The target is a DUF4387 domain-containing protein from Halobacteria: MPKKTLYELTKTVRSKNASVDHITFDVIFSDQAVYEYVRDNRLVTEEDIAALYDIPLEKINVFVYFDPAKALKFTLSRPQPSGGPGEGDVYGAQQYAPLFDVELSIPESLAD

The starting design is an 81-residue minibinder: SRERERALIYEILEVLSEGYVEEFLDFFDDVLEDYIEEGGGSDEDFVDYIIKVVKWFKRNVGLSDELIEEIREIIRAFLRN

Computed backbone of the complex, before any changes:
């Protein structure tokens, strides 16, 4: 099965502040059939996000496949303010960029 | 219009506020505002989207029959005008 990046499979990847200490991400797929395949096979999981952002699972507050928008939506908690210089500011400056390079195995018939 | 569509969102949120925590109300508001911001469509297209969102909300979060009926009446009033 060919590998495709989230960048290739999505029309929008964005992040925004959800509260003083939360960041919400939207991963919006271009194609309905691809979205359904990713959702039904859980090609992106809470564990994948936790590993990608190097955070514990309990820092993921919301993780849903939101069908009306063909979107994976999830919310992360920011680190405590006393954290090292790389945690708080890095999350703010690099919110959605790591998602672009995530690779998924997609059937060739759906990849095109 | 966007003003009219936002008024519909606020009426539905008011109904939902009786039974849901603020985080889920913010989620609901966010997804409907995103639709409007992207240009939306006709009033009928917007109502179709709201119905999809309400069905998803019922399945994934839960929504009582009483609240569904209140939302249905709000939608009927919106379409009459």
């Amino acid at each position: 099965m060919p590998k495709k990046t989230l960048y290739e499979l999505t029309k929008t990847v964005r992040s925004k502040n959800a509260s003083v200490d939360h960041i919400t991400f939207d991963v919006i797929f271009s194609d309905q059939a691809v979205y359904e395949y990713v959702r039904d096979n859980r090609l992106v999981t809470e564990e994948d996000i936790a590993a990608l952002y190097d955070i514990p699972l309990e820092k993921i507050n919301v993780f849903v496949y939101f069908d009306p928008a063909k979107a994976l939506k999830f919310t992360l908690s920011r680190p405590q303010p006393s954290g090292g210089p790389g945690e708080g500011d890095v999350y703010g400056a690099q919110q959605y960029a790591p998602l672009f390079d995530v690779e998924l195995s997609i059937p060739e018939s759906l990849a095109d | 219009s966007r003003e009219r569509e936002r008024a519909l969102i606020y009426e539905i949120l008011e109904v939902l506020s009786e039974g849901y925590v603020e985080e889920f109300l913010d989620f609901f508001d966010d997804v409907l505002e995103d639709y409007i911001e992207e240009g939306g469509g006709s009033d009928e297209d917007f109502v179709d989207y709201i119905i999809k969102v309400v069905k998803w909300f019922k399945r994934n979060v839960g929504l009582s029959d009483e609240l569904i009926e209140e939302i249905r009446e709000i939608i009927r009033a919106f379409l009459r005008n």

The site lies on the target's strands and an adjoining helix. Target V62, V64, F66 and P68 offer a nonpolar surface, beside the positive K11, R14, K16 and K73 and the negative D26. The binder approaches with helices 2 and 3. Every structure and binding effect described here is computed, not measured. Each variant is made from, and compared with, the best design so far, called the working design.

Does F27Y/V31K improve binding? No, predicted binding declines sharply. Binder F27 and V31, on helix 2, both rest against target F66 and K73, and the variant has no reliable pose. A lysine beside target K73 may be repelled, though the tyrosine's hydroxyl could also be costly to bury.

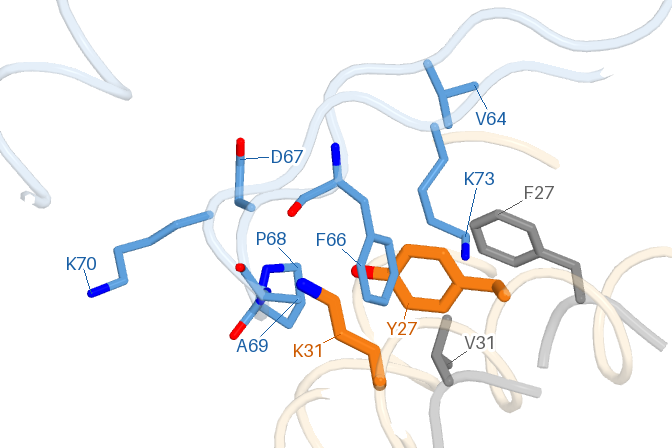
F27Y/V31K near target V64, F66 and K73, with old side chains gray, new ones orange and target residues blue. Here and below, any dashes link polar atoms that lie close in one sampled model; the description keeps to bonds found in a majority of the models.

Does F27M/D43N tend to improve or spoil binding? It tends to improve it in the prediction, and both edits enter the working design. Flexible, nonpolar methionine keeps the phenylalanine's contacts with target V64, F66 and K73. Binder position 43, on helix 3, has no lasting contact before or after, so the contacts leave the gain unexplained.

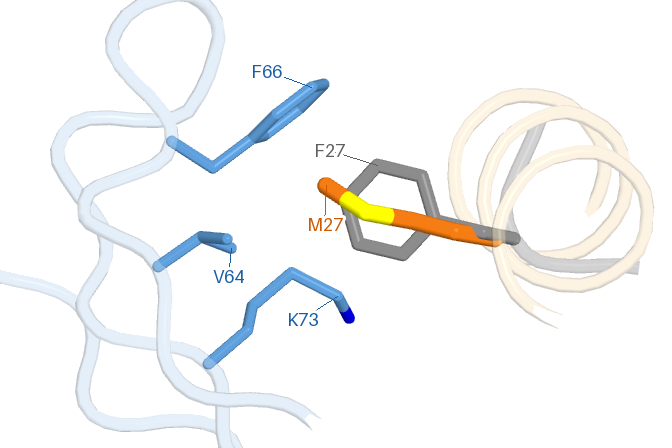
F27M beside target V64, F66 and K73.

Is E23Y/I51L/V53I likely to gain or lose affinity? It is predicted to lose a great deal. Binder E23 touches target V62, binder V53 meets target F66 and P68, and binder I51 lies off the interface. The variant cannot be placed with confidence, and no single edit can be blamed.

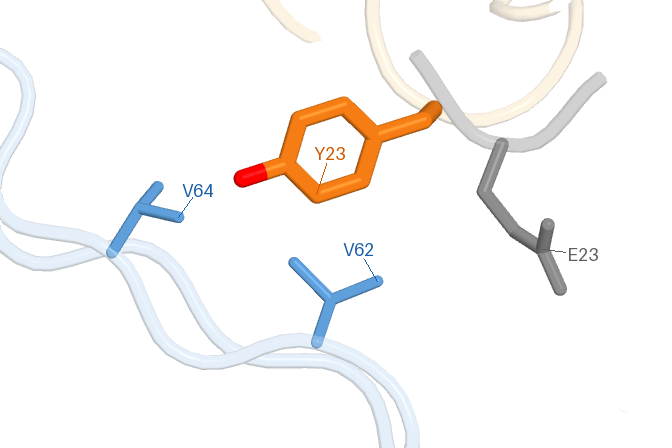
E23Y beside target V62 and V64.

Is Y35F/V53I a tighter or a looser binder? Much looser, as modelled. Binder Y35 has no regular target partner, while V53I adds a carbon on helix 3, facing target F66 and P68. No dependable pose emerges. The recurrence of V53I raises suspicion, but it has not been tested alone.

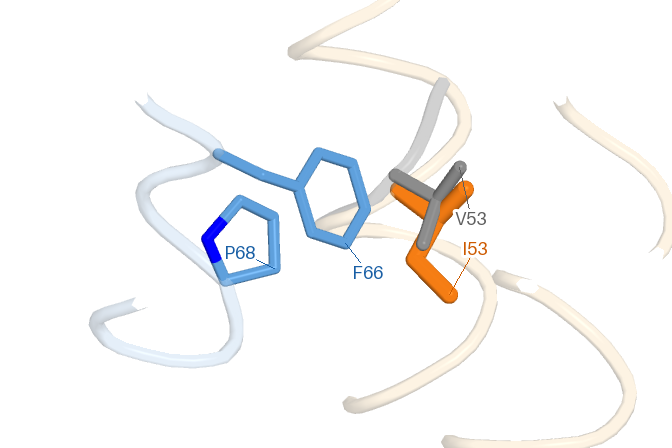
V53I beside target F66 and P68.

Is E23P/D30N favourable or unfavourable for binding? Unfavourable, by computation. Binder P23 still touches target V62 and adds T75, and binder E38 gains a salt bridge to target K11. However, binder D30's salt bridges to target K16 and K73 give way to a hydrogen bond to K16. The lost charge, or proline's strain on the helix, may outweigh the gains.

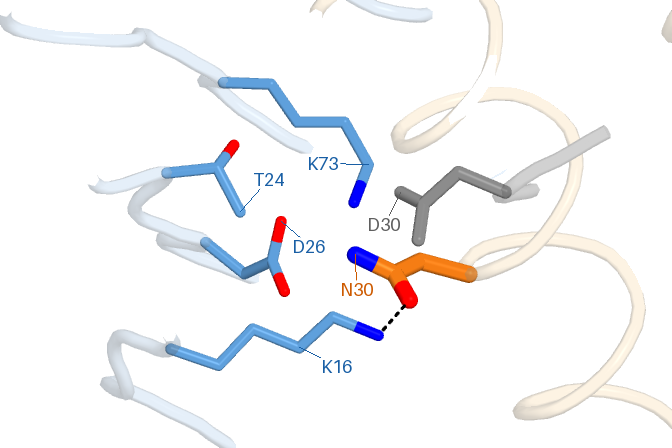
D30N among target K16, T24, D26 and K73.

Does E23H/D30Q strengthen the binder's hold? No, predicted binding gets far weaker, with no settled pose. Histidine replaces the glutamate beside target V62, and neutral glutamine cannot form salt bridges with target K16 and K73. This again suggests that the charge at binder position 30 matters.

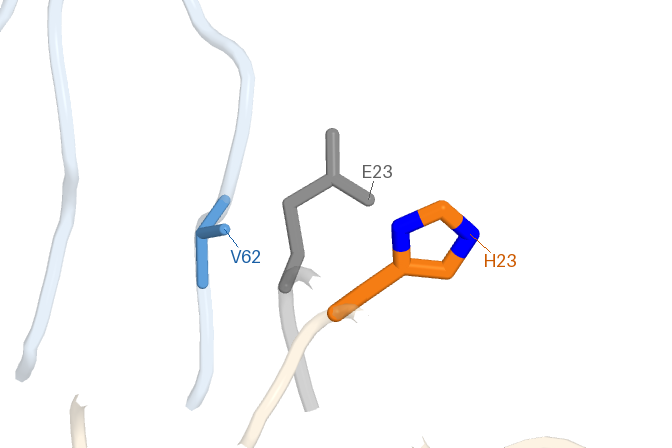
E23H beside target V62.

Does E23R/V53M bind better than the working design? No, modelled binding declines steeply, and the variant's placement is uncertain. Arginine reverses the binder's charge beside target V62, near a largely positive patch. Methionine may be too long for the space that binder V53 fills against target F66 and P68. Either could be responsible.

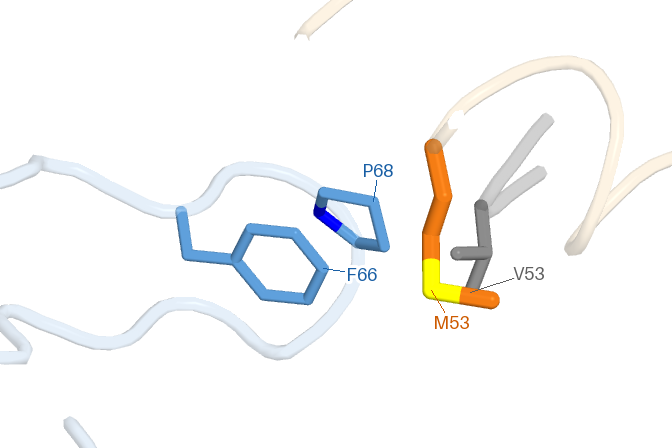
V53M beside target F66 and P68.

Does E23L/D30F/V31G/D34S tend to help or harm binding? It harms it greatly in the prediction, leaving no trustworthy pose. Besides changing the side chain next to target V62, the edits remove the acids paired with target R14, K16 and K73 and the valine against target F66. Glycine may also loosen helix 2.

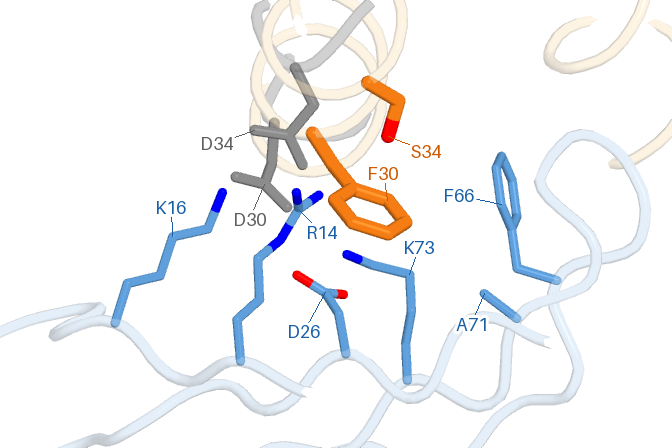
D30F and D34S, laid onto the working design's pose, near target R14, K16, D26 and K73.

Is Y20L/E23Y/I71V likely to gain or lose affinity? It is expected to gain, and all three edits are kept. Where binder E23 touches only target V62, Y23 also lies against target H22 and N61 and forms a hydrogen bond to H22. Binder positions 20, in a loop, and 71, on helix 4, have no lasting target contact. The broad ring is a plausible source of the gain, though it is not isolated and also appears in the unsuccessful E23Y/I51L/V53I.

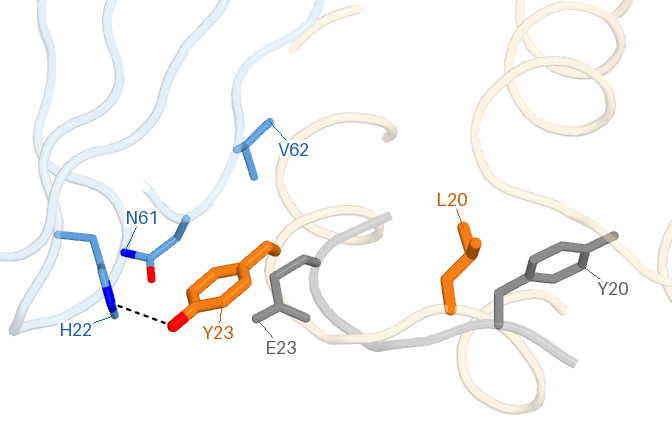
E23Y and Y20L, shown with target H22, N61 and V62.

Is Y23L/M27E/V31W/Y49W tighter or looser than the working design? Far looser, by computation, with no clear way of docking. Leucine cannot keep the hydrogen bond to target H22, and glutamate puts a charge where binder M27 meets nonpolar target V64 and F66. The tryptophans may also crowd target F66 and K73 from binder position 31, and target P68 from position 49.

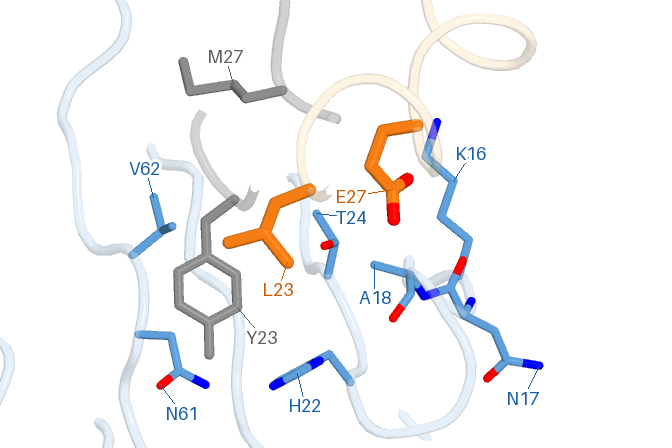
Y23L and M27E, laid onto the working design's pose, with target K16, H22, N61 and V62.

Is V31F/D34S/Y49H/W56V favourable or unfavourable? Strongly unfavourable for predicted binding, and no reliable pose remains. Binder W56, on helix 3, spans target V64, F66, D67 and P68 and hydrogen-bonds to the backbone of Y65. Valine has neither that reach nor that side-chain donor. Serine also gives up binder D34's salt bridges to target R14 and K16, and the other two edits alter contacts with target F66 and P68, so the damage may be shared.

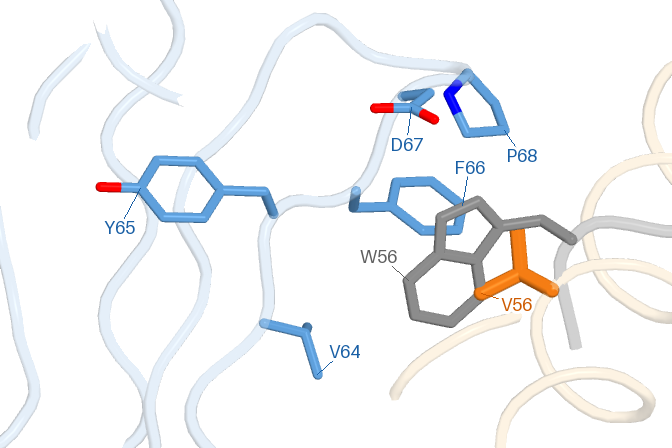
W56V, laid onto the working design's pose, beside target V64, Y65, F66, D67 and P68.

Does Y23S/D34K/W56V strengthen the binder's grip? No, modelled binding gets much weaker, and the pose is unresolved. Two large rings shrink, one beside target H22 and V62 and the other across target F66 and P68. Binder K34 also brings a positive charge toward target R14 and K16, probably turning attraction into repulsion.

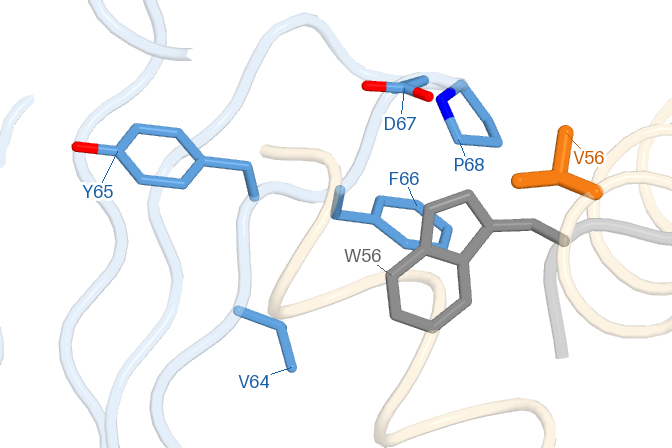
W56V, overlaid on the working design's pose, along target residues V64 to P68.

Does R2E/V53I improve binding? No, computed binding falls sharply, with no convincing pose. Binder R2, on helix 1, has no regular target partner, so V53I, facing target F66 and P68, is the only interface edit. The extra carbon may fit poorly in this setting, though the charge reversal could instead disturb the binder itself.

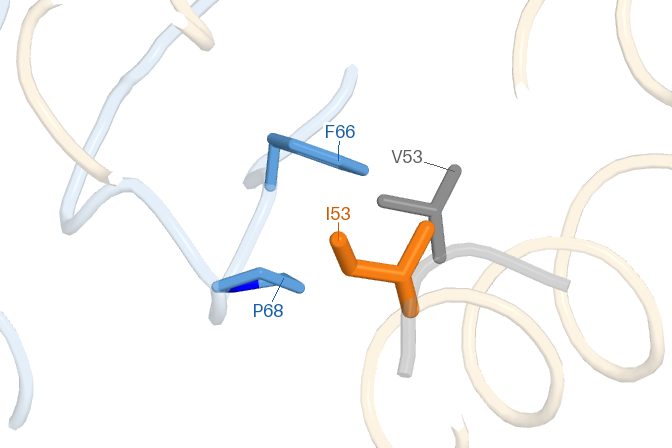
V53I next to target F66 and P68.

Does E18R/V21P/G41H/V53I tend to improve or spoil binding? It tends to improve predicted binding, and all four edits are carried forward. Binder I53 keeps the valine's contacts with target F66 and P68, while binder R18 on helix 1 and the loop residues P21 and H41 make no lasting contact. Binder V31 now reaches target A69, and binder Y49 hydrogen-bonds to the backbone of target P68. Binder M27 and W56 lose touch with target V64, and binder D34 is no longer close to the like charge of target D26.

Isoleucine can therefore fit at binder position 53, despite three earlier losses. The accompanying edits may adjust how the helices sit, but the contacts do not show which one matters.

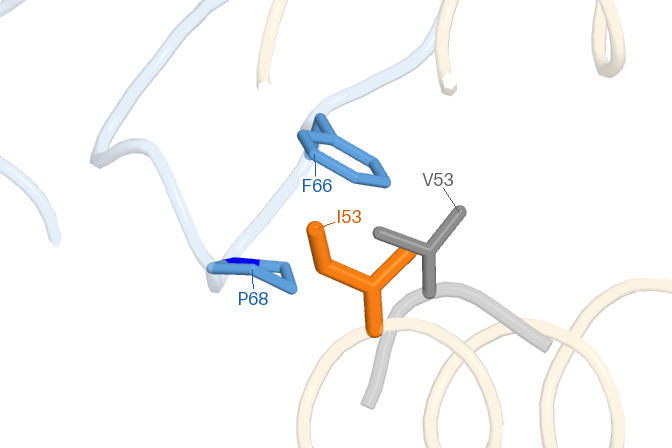
V53I facing target F66 and P68.

Is Y23E/H41G/N43D likely to gain or lose affinity? It is predicted to lose affinity. All three edits restore starting residues. Binder E23 touches target V62, as Y23 does, and binder positions 41 and 43 stay off the interface. The contacts do not explain the loss, although a ring may suit nonpolar V62 better than an acid does.

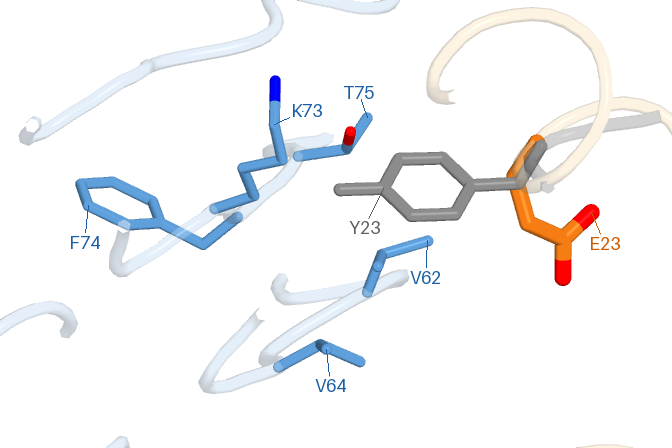
Y23E near target V62, V64, K73 and T75.

Is M27E/D30N/D34S/E38H a tighter or a looser binder? Much looser in the model, which finds no dependable pose. The salt bridges from binder D30 to target K16 and from binder D34 to target R14 can no longer form, and binder E38, which brushes target K11, loses its charge too. The new acid at binder position 27 seems a poor substitute, perhaps because it replaces methionine against target F66.

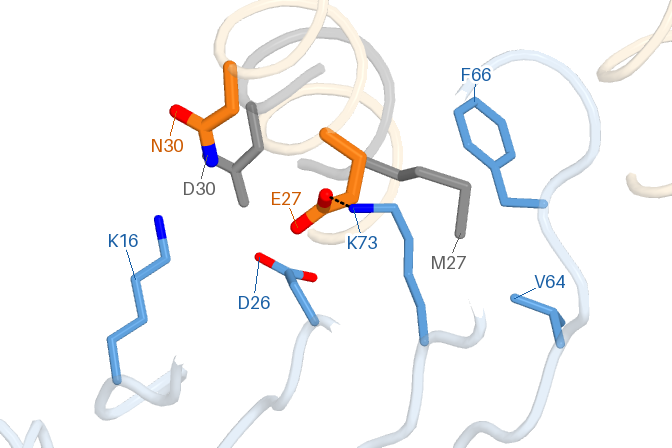
M27E and D30N among target K16, D26, V64, F66 and K73.

Is V31A/K52E favourable or unfavourable for binding? Favourable, as computed, and both edits join the working design. Binder V31 rests on target F66 and A69, whereas alanine only grazes F66. Binder position 52, on helix 3, touches target P68 with either side chain. The contacts offer no clear reason for the gain. Alanine's preference for helices, or a more negative binder facing a positive site, might contribute.

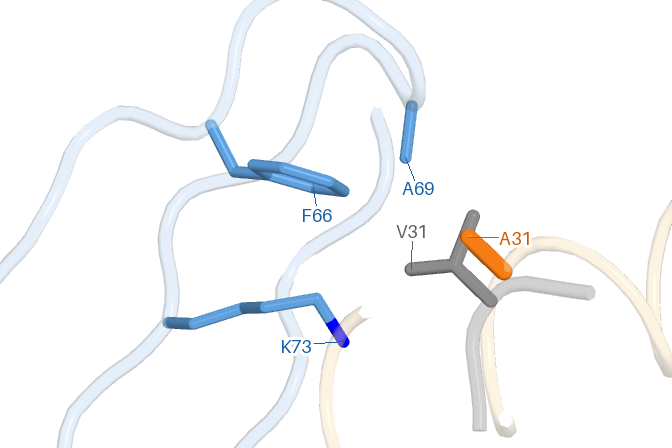
V31A beside target F66, A69 and K73.

Does Y23W/D30V/Y49L strengthen the binder's hold? No, predicted binding gets far weaker. Binder W23 still meets target V62, but binder V30 trades the salt bridge to target K16 for contact with D26 and I28. Binder L49 loses the hydrogen bond to target P68 and scarcely reaches it. Binder D34 takes over from E38 in pairing with target K11, and binder W56 loses a hydrogen bond to target D67. The new nonpolar contacts apparently do not repay the lost polar ones.

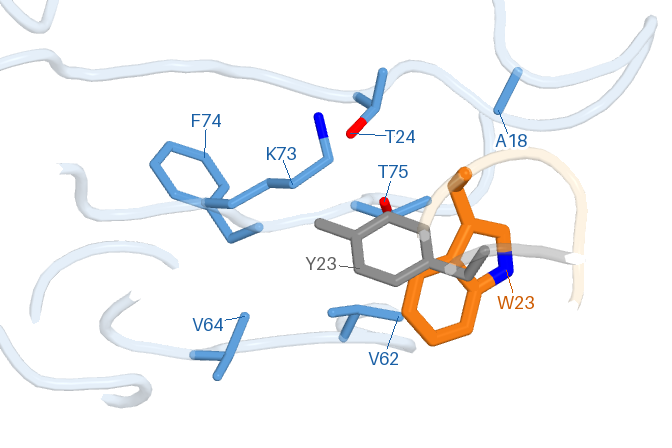
Y23W near target T24, V62, V64 and T75.

The best design overall is the one completed by V31A/K52E: SRERERALIYEILEVLSRGLPEYFLDMFDDALEDYIEEGGHSNEDFVDYIIEIVKWFKRNVGLSDELIEEVREIIRAFLRN

It carries E18R/Y20L/V21P/E23Y/F27M/V31A/G41H/D43N/K52E/V53I/I71V. It is predicted to bind far better than the start, and its interface is modelled with confidence.

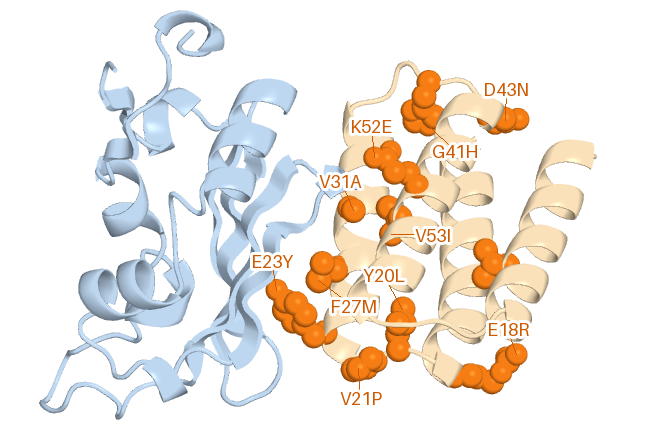
The final complex, with the target pale blue, the binder pale orange and side chains that differ from the start as orange spheres.

The predictions favor a binder that covers target F66 and P68 with nonpolar side chains. Binder M27 lies against target V64, F66 and K73, binder I53 and W56 meet both F66 and P68, and binder F57 and E52 add contacts with F66 and P68 respectively. Rings that donate hydrogen bonds suit the edge of this patch, with binder Y49 bonding to the backbone of target P68 and binder W56 to target D67. Tyrosine at binder position 23 covers target V62, and a small residue suffices at position 31.

They also favor a row of acids along helix 2, where binder D30, D34 and E38 pair with target K16, R14 and K11 respectively. Judging from variants with several edits each, it is best to avoid neutralizing or reversing those acids, placing a charge at binder position 27, putting bulk or charge at 31, or shrinking W56. Binder position 53 needs particular care, since isoleucine there is favored only alongside certain edits away from the interface.